# Substitutions in a minibinder against a jacalin-type lectin domain

Target, a jacalin-type lectin domain-containing protein from leotiomyceta: MTPLKTGTKAIVTNSDKGGSSGTAFTLTDNKIAVKKITVWVDNGSGGYSDRKLVKAIKLDWTDGKERERGNKTGTSYSFEFDDNEKVDSLDLWTGDRVDRIKLTTDGGRTFDHGGMDYTGGKGGTKHSEEVGNGILLGFDGRADSNELISLGAVFKEDSD

Starting minibinder, 70 residues: MLTPEEKEKQANREKIVALEKEYKELEELLEAVEKKGGKKPSDETDDLIDKIGIAQMKARYKIKKYAAKL

Computed backbone of the complex, before any changes:
């Protein structure tokens, strides 16, 4: 019996961090790197109105595709990767929502936005994502018409 | 003559091959849908892209599970 060859491409898919409500989405590409991340930060809706959340995310890929999820309210912040710039770390603070996103790069740059008030248990729990080879391919998650509910980062993984 | 353990591993390899074929077919469908939708797809196309992506994620998860049993 000749051994069958299995697939060789590797993608790191982090589990969703955040709540379980809303509708699932995939803002990912299997091959094309994210060029630019834009997030919106505002107070949450309803019972989350006492804290800042990451309300929406928009991704631009290097081939010019753009997609977004969530509710684009409040202040927007953007980060555009330089050529060959890779993610060193990506952290999400979550509870039932996405409170904060922070990434750092091998270019020495930092993108860090969202709720920063940890008094009284606000600001969620920190989750460090597996960043694979540092090439961001996107995010999976959940959202509704009010805000982002959860995110999980998707990265490329070369043979380790 | 394969042992029962070897038969199970071969069945798992065959499932992986089928799932990789499914993944590739979904990738081709996704590329076609994205091409039709352009750089900023309509809401309907955007939702379809999500559904295809979720199916790919499920297939990839199954591949990892069967591969761990080899």

The site lies mainly on the target's strands, including A24 to T26 and G64 to R69, with D140 nearby and a loop running through D29, N30 and K31. The binder meets it with two helices and their connecting loop. In helix 2, binder D46 and D50 form salt bridges with target R67 and R69, while binder I54 rests on target A24.

All structures and binding changes here are a computer model's predictions, not measurements. Each design is compared with the parent sequence, meaning the best one so far.

## I49L

Binder I49, in helix 2, packs against target R67. What happens with leucine in its place?

The design is predicted to bind worse, and the model cannot place it reliably on the target. Leucine is just as hydrophobic but branches farther from the backbone, so shape may matter here. The parent sequence stays.

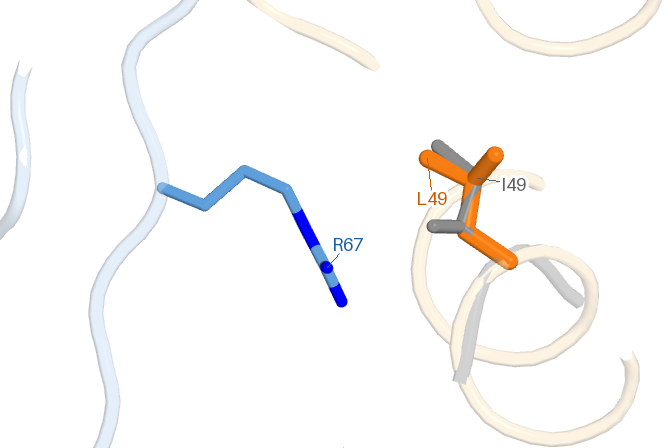
Binder I49L overlaid on the parent's pose near target R67, with the old side chain gray, the new one orange and target residues blue. The close-ups each come from a single predicted structure, whose polar contacts are dashed; the description keeps to bonds found in a majority of the models.

## G53F

Binder G53, in helix 2, only grazes target T26. How does phenylalanine fare there?

It is predicted to diminish binding sharply, leaving no dependable pose. Glycine probably lets the helix lie close to the target's strand, where a ring would have no room. Glycine is kept.

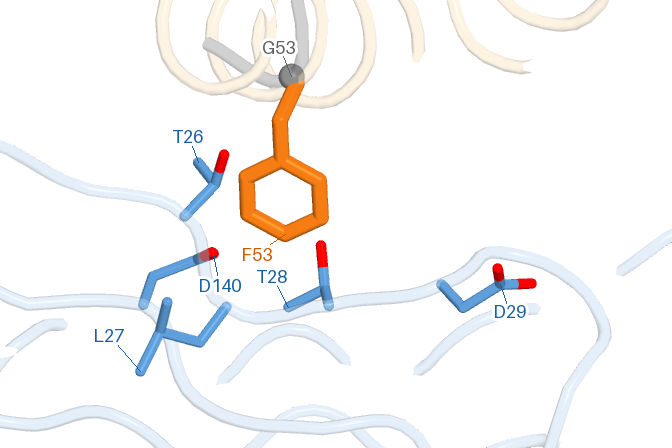
Binder G53F overlaid on the parent's pose near target T26, L27, T28, D29 and D140.

## K39R

In the binder's loop, K39 rests on target G64 and makes a backbone-to-backbone hydrogen bond with target E66. What does arginine do here?

This design is predicted to bind more weakly and is set aside. Its placement is uncertain, and since the positive charge is preserved, the cause is unclear.

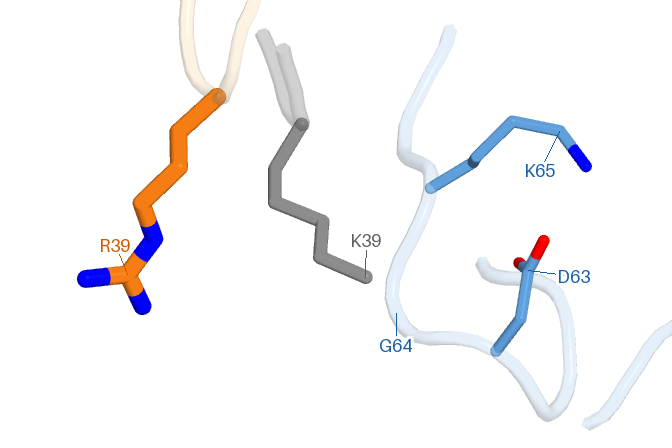
Binder K39R overlaid on the parent's pose near target D63, G64 and K65.

## Y23D

Binder Y23, in helix 1, hydrogen-bonds to target N30. What follows from changing it to aspartate?

The substitution is computed to be strongly unfavorable, and no trustworthy complex emerges. Aspartate may be too short to replace a contact that this parent sequence relies on. Tyrosine stays for the next design.

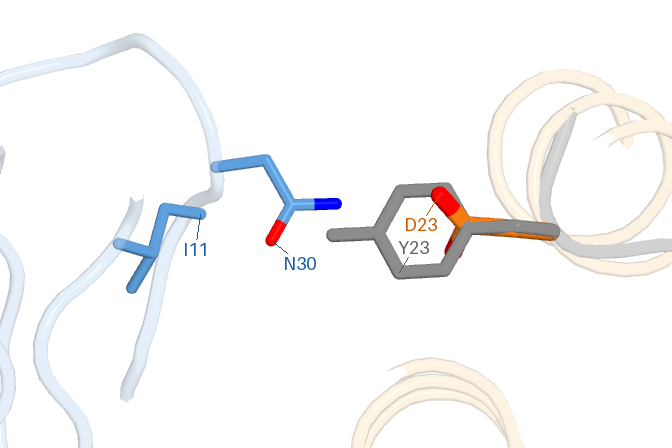
Binder Y23D overlaid on the parent's pose near target I11 and N30.

## M57K

Binder M57, in helix 2, lies against target D140. How does lysine compare?

Lysine is predicted to boost binding. K57 packs on target T13 and D140 and forms salt bridges with target D16 and D140, although binder E20 no longer packs on target G7. The likely advantage is that lysine keeps a long, flexible chain while adding a positive tip that suits these acids. This design becomes the parent sequence.

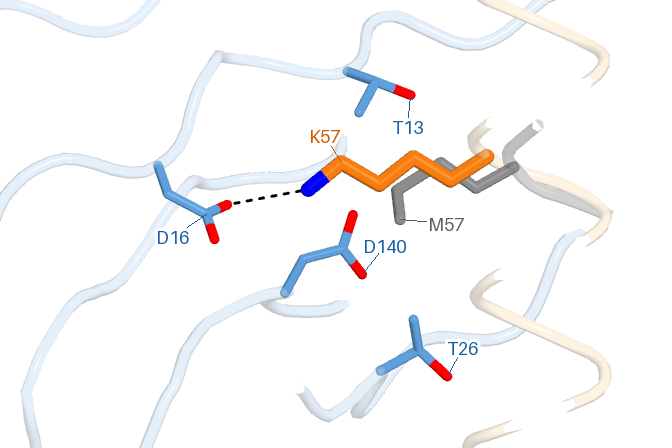
Binder M57K with target T13, D16, T26 and D140.

## K39G

Binder K39 contacts target G64 and pairs its backbone with that of target E66. What if it becomes glycine?

The design is predicted to bind far worse, with no settled pose. Glycine can still make backbone hydrogen bonds, but it removes side-chain packing and may leave the loop too flexible to hold its place. Lysine is retained.

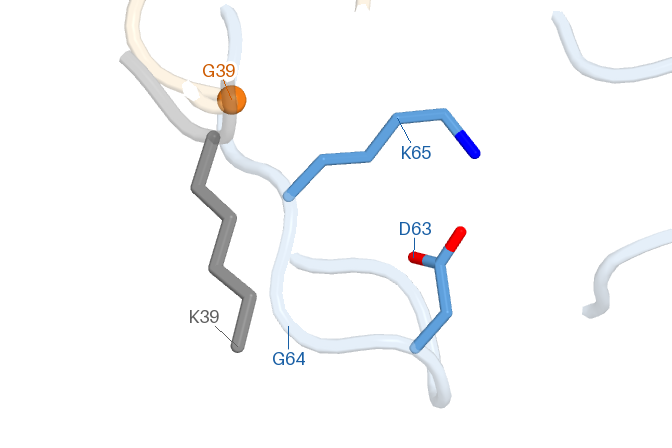
Binder K39G with target D63, G64 and K65.

## E27R

In the current parent sequence, E27 of helix 1 forms a salt bridge with target K31. What is the effect of arginine?

The swap is computed to be unfavorable and is dropped. R27 puts a positive charge beside target K31, probably turning attraction into repulsion. Binder Q56 also loses its hydrogen bond to target N30, and new packing of binder E20 and Y23 on target T6 and T8, respectively, apparently does not compensate.

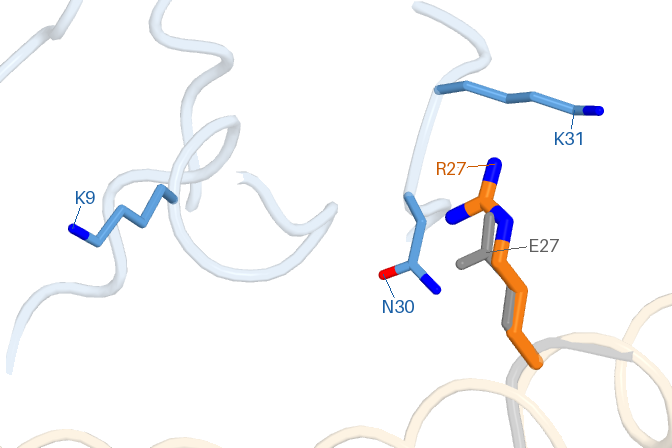
Binder E27R with target K9, N30 and K31.

## E34R

Binder E34, in helix 1, packs on target K65 and sits near the like charge of target D29. What is the effect of arginine at this position?

The design is predicted to bind more tightly. R34 packs on target D29 and K65 and forms salt bridges with target D29 and D63, so repulsion seems to have given way to attraction.

Other contacts shift too. Binder G38 gains a backbone hydrogen bond to target K65, binder K39 moves its packing from target G64 to E66, binder Y23 settles on target T8, and binder R60 stops packing on target I11. E34R joins M57K in the parent sequence.

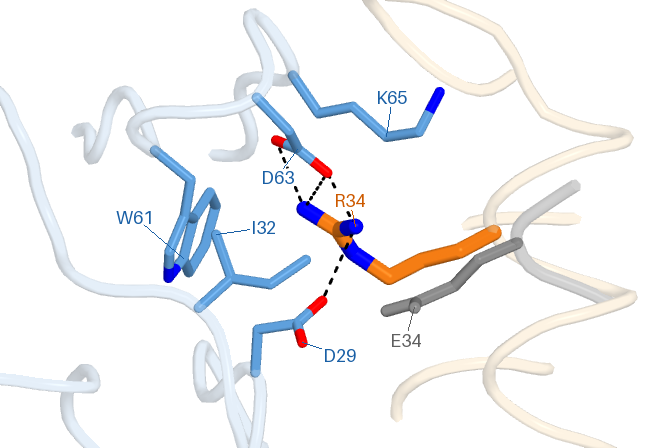
Binder E34R with target D29, I32, W61, D63 and K65.

## D46E

Binder D46, in helix 2, forms salt bridges with target R67 and R69 and a hydrogen bond involving the backbone with R67. What does the longer glutamate do?

It is predicted to diminish binding, so aspartate stays. E46 keeps those interactions and even adds packing on target R67 and a backbone hydrogen bond with target R69. The contacts do not explain the decline, though the extra length may be awkward to accommodate.

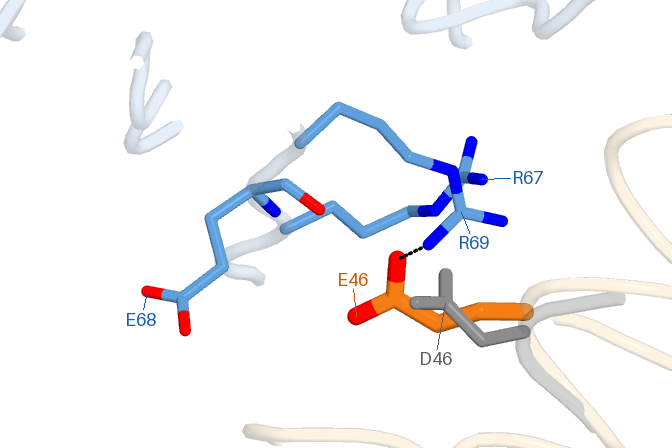
Binder D46E with target R67, E68 and R69.

## Y23D with M57K and E34R

Binder Y23 now packs on target T8 as well as hydrogen-bonding to target N30. How does aspartate fare in this parent sequence?

This time the design is predicted to bind better, and Y23D is carried forward. D23 has no lasting contact with the target. Binder R60 gains a hydrogen bond to target N30, while binder E27 stops packing on target K31.

The benefit therefore looks indirect. Perhaps the new salt bridges of binder K57 and R34 anchor the complex well enough that tyrosine is dispensable and R60 can take over at N30. The same substitution can have opposite predicted effects in different backgrounds.

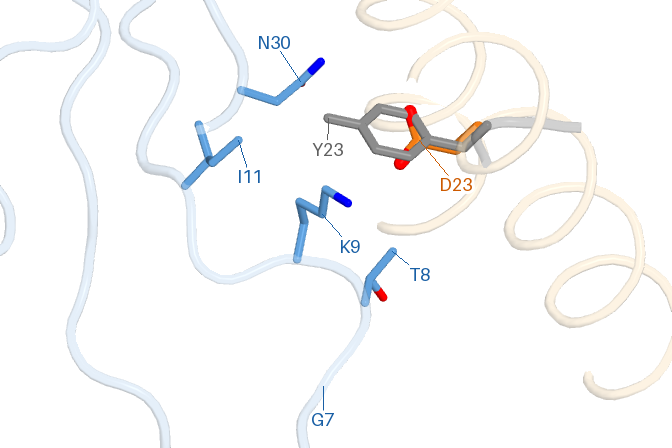
Binder Y23D with target G7, T8, K9, I11 and N30.

## I49H

Binder I49 now has a backbone hydrogen bond with target T26 alongside its packing on target R67. What happens with histidine?

The design is predicted to bind more weakly, although H49 keeps both contacts. Binder R34 gains packing on target I32 and binder G37 a backbone hydrogen bond to target K65, but binder K39 loses a salt bridge with target E66 and binder K40 nears the like charge of target K72. Together with I49L, this suggests that isoleucine's shape suits the spot, and it is kept.

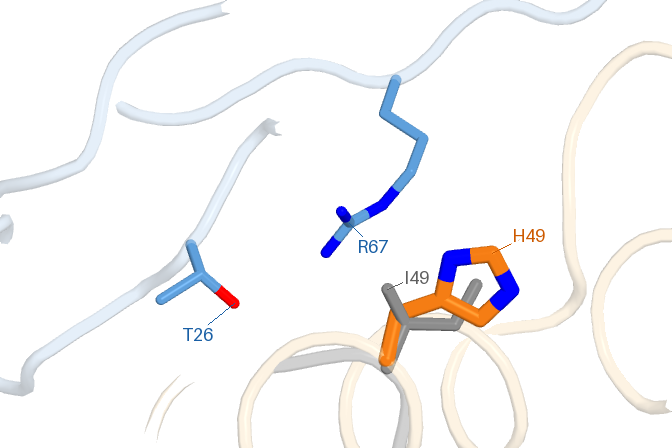
Binder I49H with target T26 and R67.

## K39R with M57K, E34R and Y23D

Binder K39 now engages target E66 through backbone pairing, packing and a salt bridge. How does arginine compare in this setting?

Predicted binding is essentially unchanged. R39 keeps the backbone pairing and salt bridge but not the packing, and binder K40 again approaches target K72. A better-anchored loop may tolerate arginine where the starting design did not. With no gain, lysine stays.

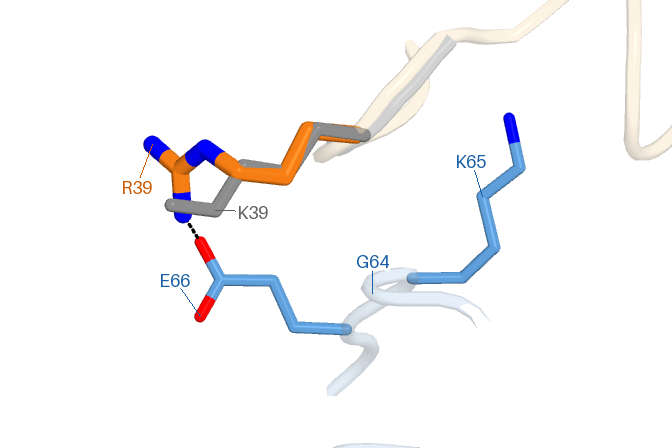
Binder K39R with target G64, K65 and E66.

## D47M

Binder D47, in helix 2, has only glancing contact with target R69. What does methionine change?

The design is predicted to bind about as well as the parent sequence and is not adopted. M47 hardly reaches target R69 either, so this position probably lies outside the main interface.

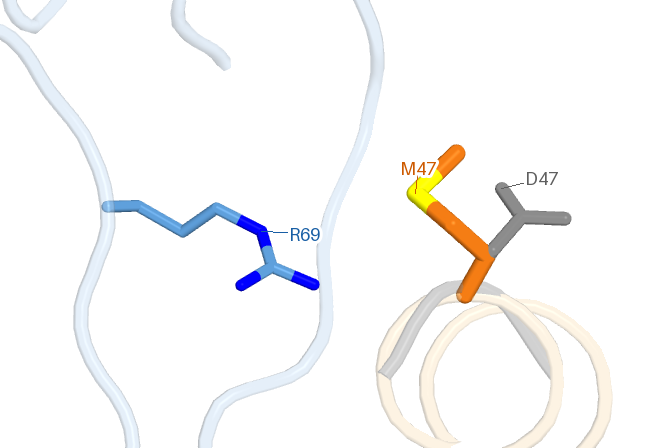
Binder D47M with target R69.

## G53F with M57K, E34R and Y23D

Binder G53 still just brushes target T26. How does phenylalanine fare in this background?

Once more the design is predicted to bind much worse, and its pose is unreliable. The repeat supports the idea that there is too little space for a ring, and shows that a residue with almost no contact can still matter. Glycine remains.

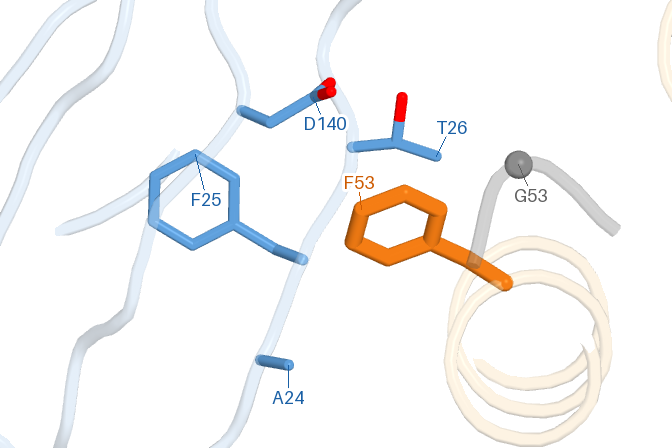
Binder G53F with target A24, F25, T26 and D140.

## K35A

Binder K35, in helix 1, makes only faint contact with target K65. What follows from trimming it to alanine?

The substitution is computed to be roughly neutral. A35 is similarly distant from target K65, although binder G37 gains a backbone hydrogen bond to that residue. The side chain seems to contribute little, and the parent sequence stands.

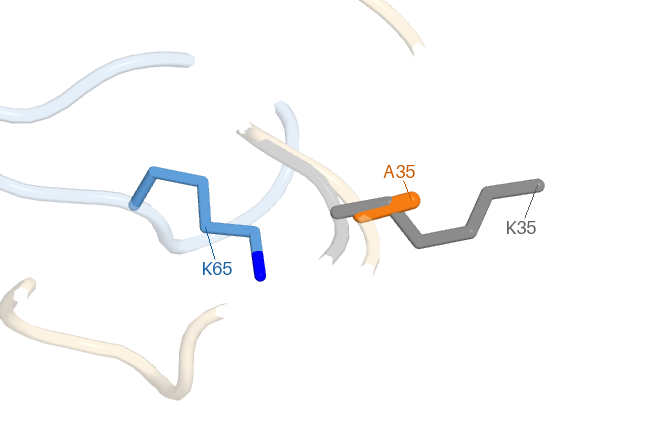
Binder K35A with target K65.

## D46N

Binder D46 has salt bridges with target R67 and R69 and a backbone hydrogen bond with R67. What happens with uncharged asparagine?

Predicted binding holds about steady, and aspartate is kept. N46 gives up the salt bridges but retains the backbone hydrogen bond and adds a further hydrogen bond to target R67. Elsewhere, binder R34 loses a backbone hydrogen bond to target K65, and binder K40 nears target K72. Taken with D46E, this suggests that length matters more than charge here, perhaps because binder D50 already pairs with both arginines.

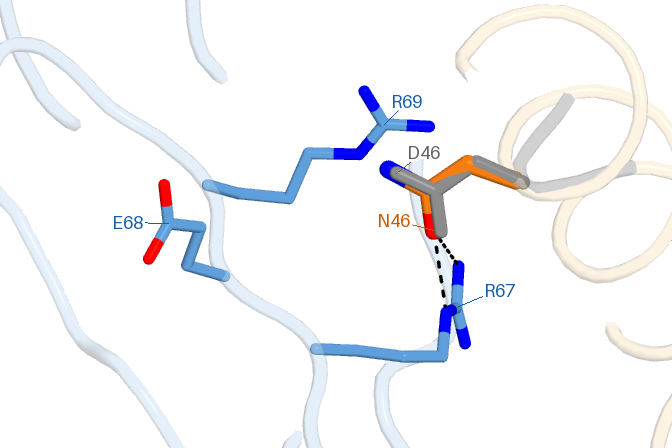
Binder D46N with target R67, E68 and R69.

## The best design and what the target favors

The best design carries Y23D, E34R and M57K: MLTPEEKEKQANREKIVALEKEDKELEELLEAVRKKGGKKPSDETDDLIDKIGIAQKKARYKIKKYAAKL

It is predicted to bind far more tightly than the starting design, and its interface is modelled with confidence.

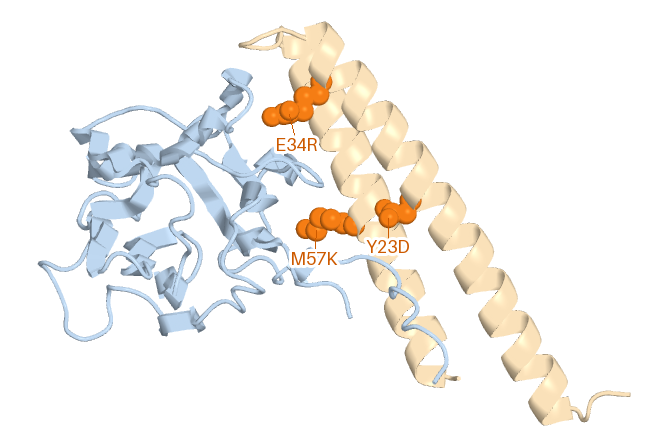
The final complex, with the target pale blue, the binder pale orange and the side chains that differ from the start as orange spheres.

The predictions favor long, positive side chains facing the target's acidic patches: arginine at binder position 34 for target D29 and D63, and lysine at 57 for target D16 and D140. Near target K31, glutamate at binder position 27 is preferred to arginine.

Along helix 2, they favor a short polar residue at 46, isoleucine at 49 against target R67, and glycine at 53. Binder D50, which engages target F25, T26, R67 and R69, and binder I54, on target A24, also carry the modelled interface, though neither is varied here.

In the binder's loop, lysine at 39 suits target E66, with arginine tolerated only in the later background. Binder E27, Q56 and R60 gather around target N30, and aspartate at 23 is favored only once K57 and R34 are present. Binder positions 35 and 47 accept the replacements tried.

The predictions argue against phenylalanine at 53, glycine at 39, leucine or histidine at 49, glutamate at 46, and like charges facing each other at 27 or 34.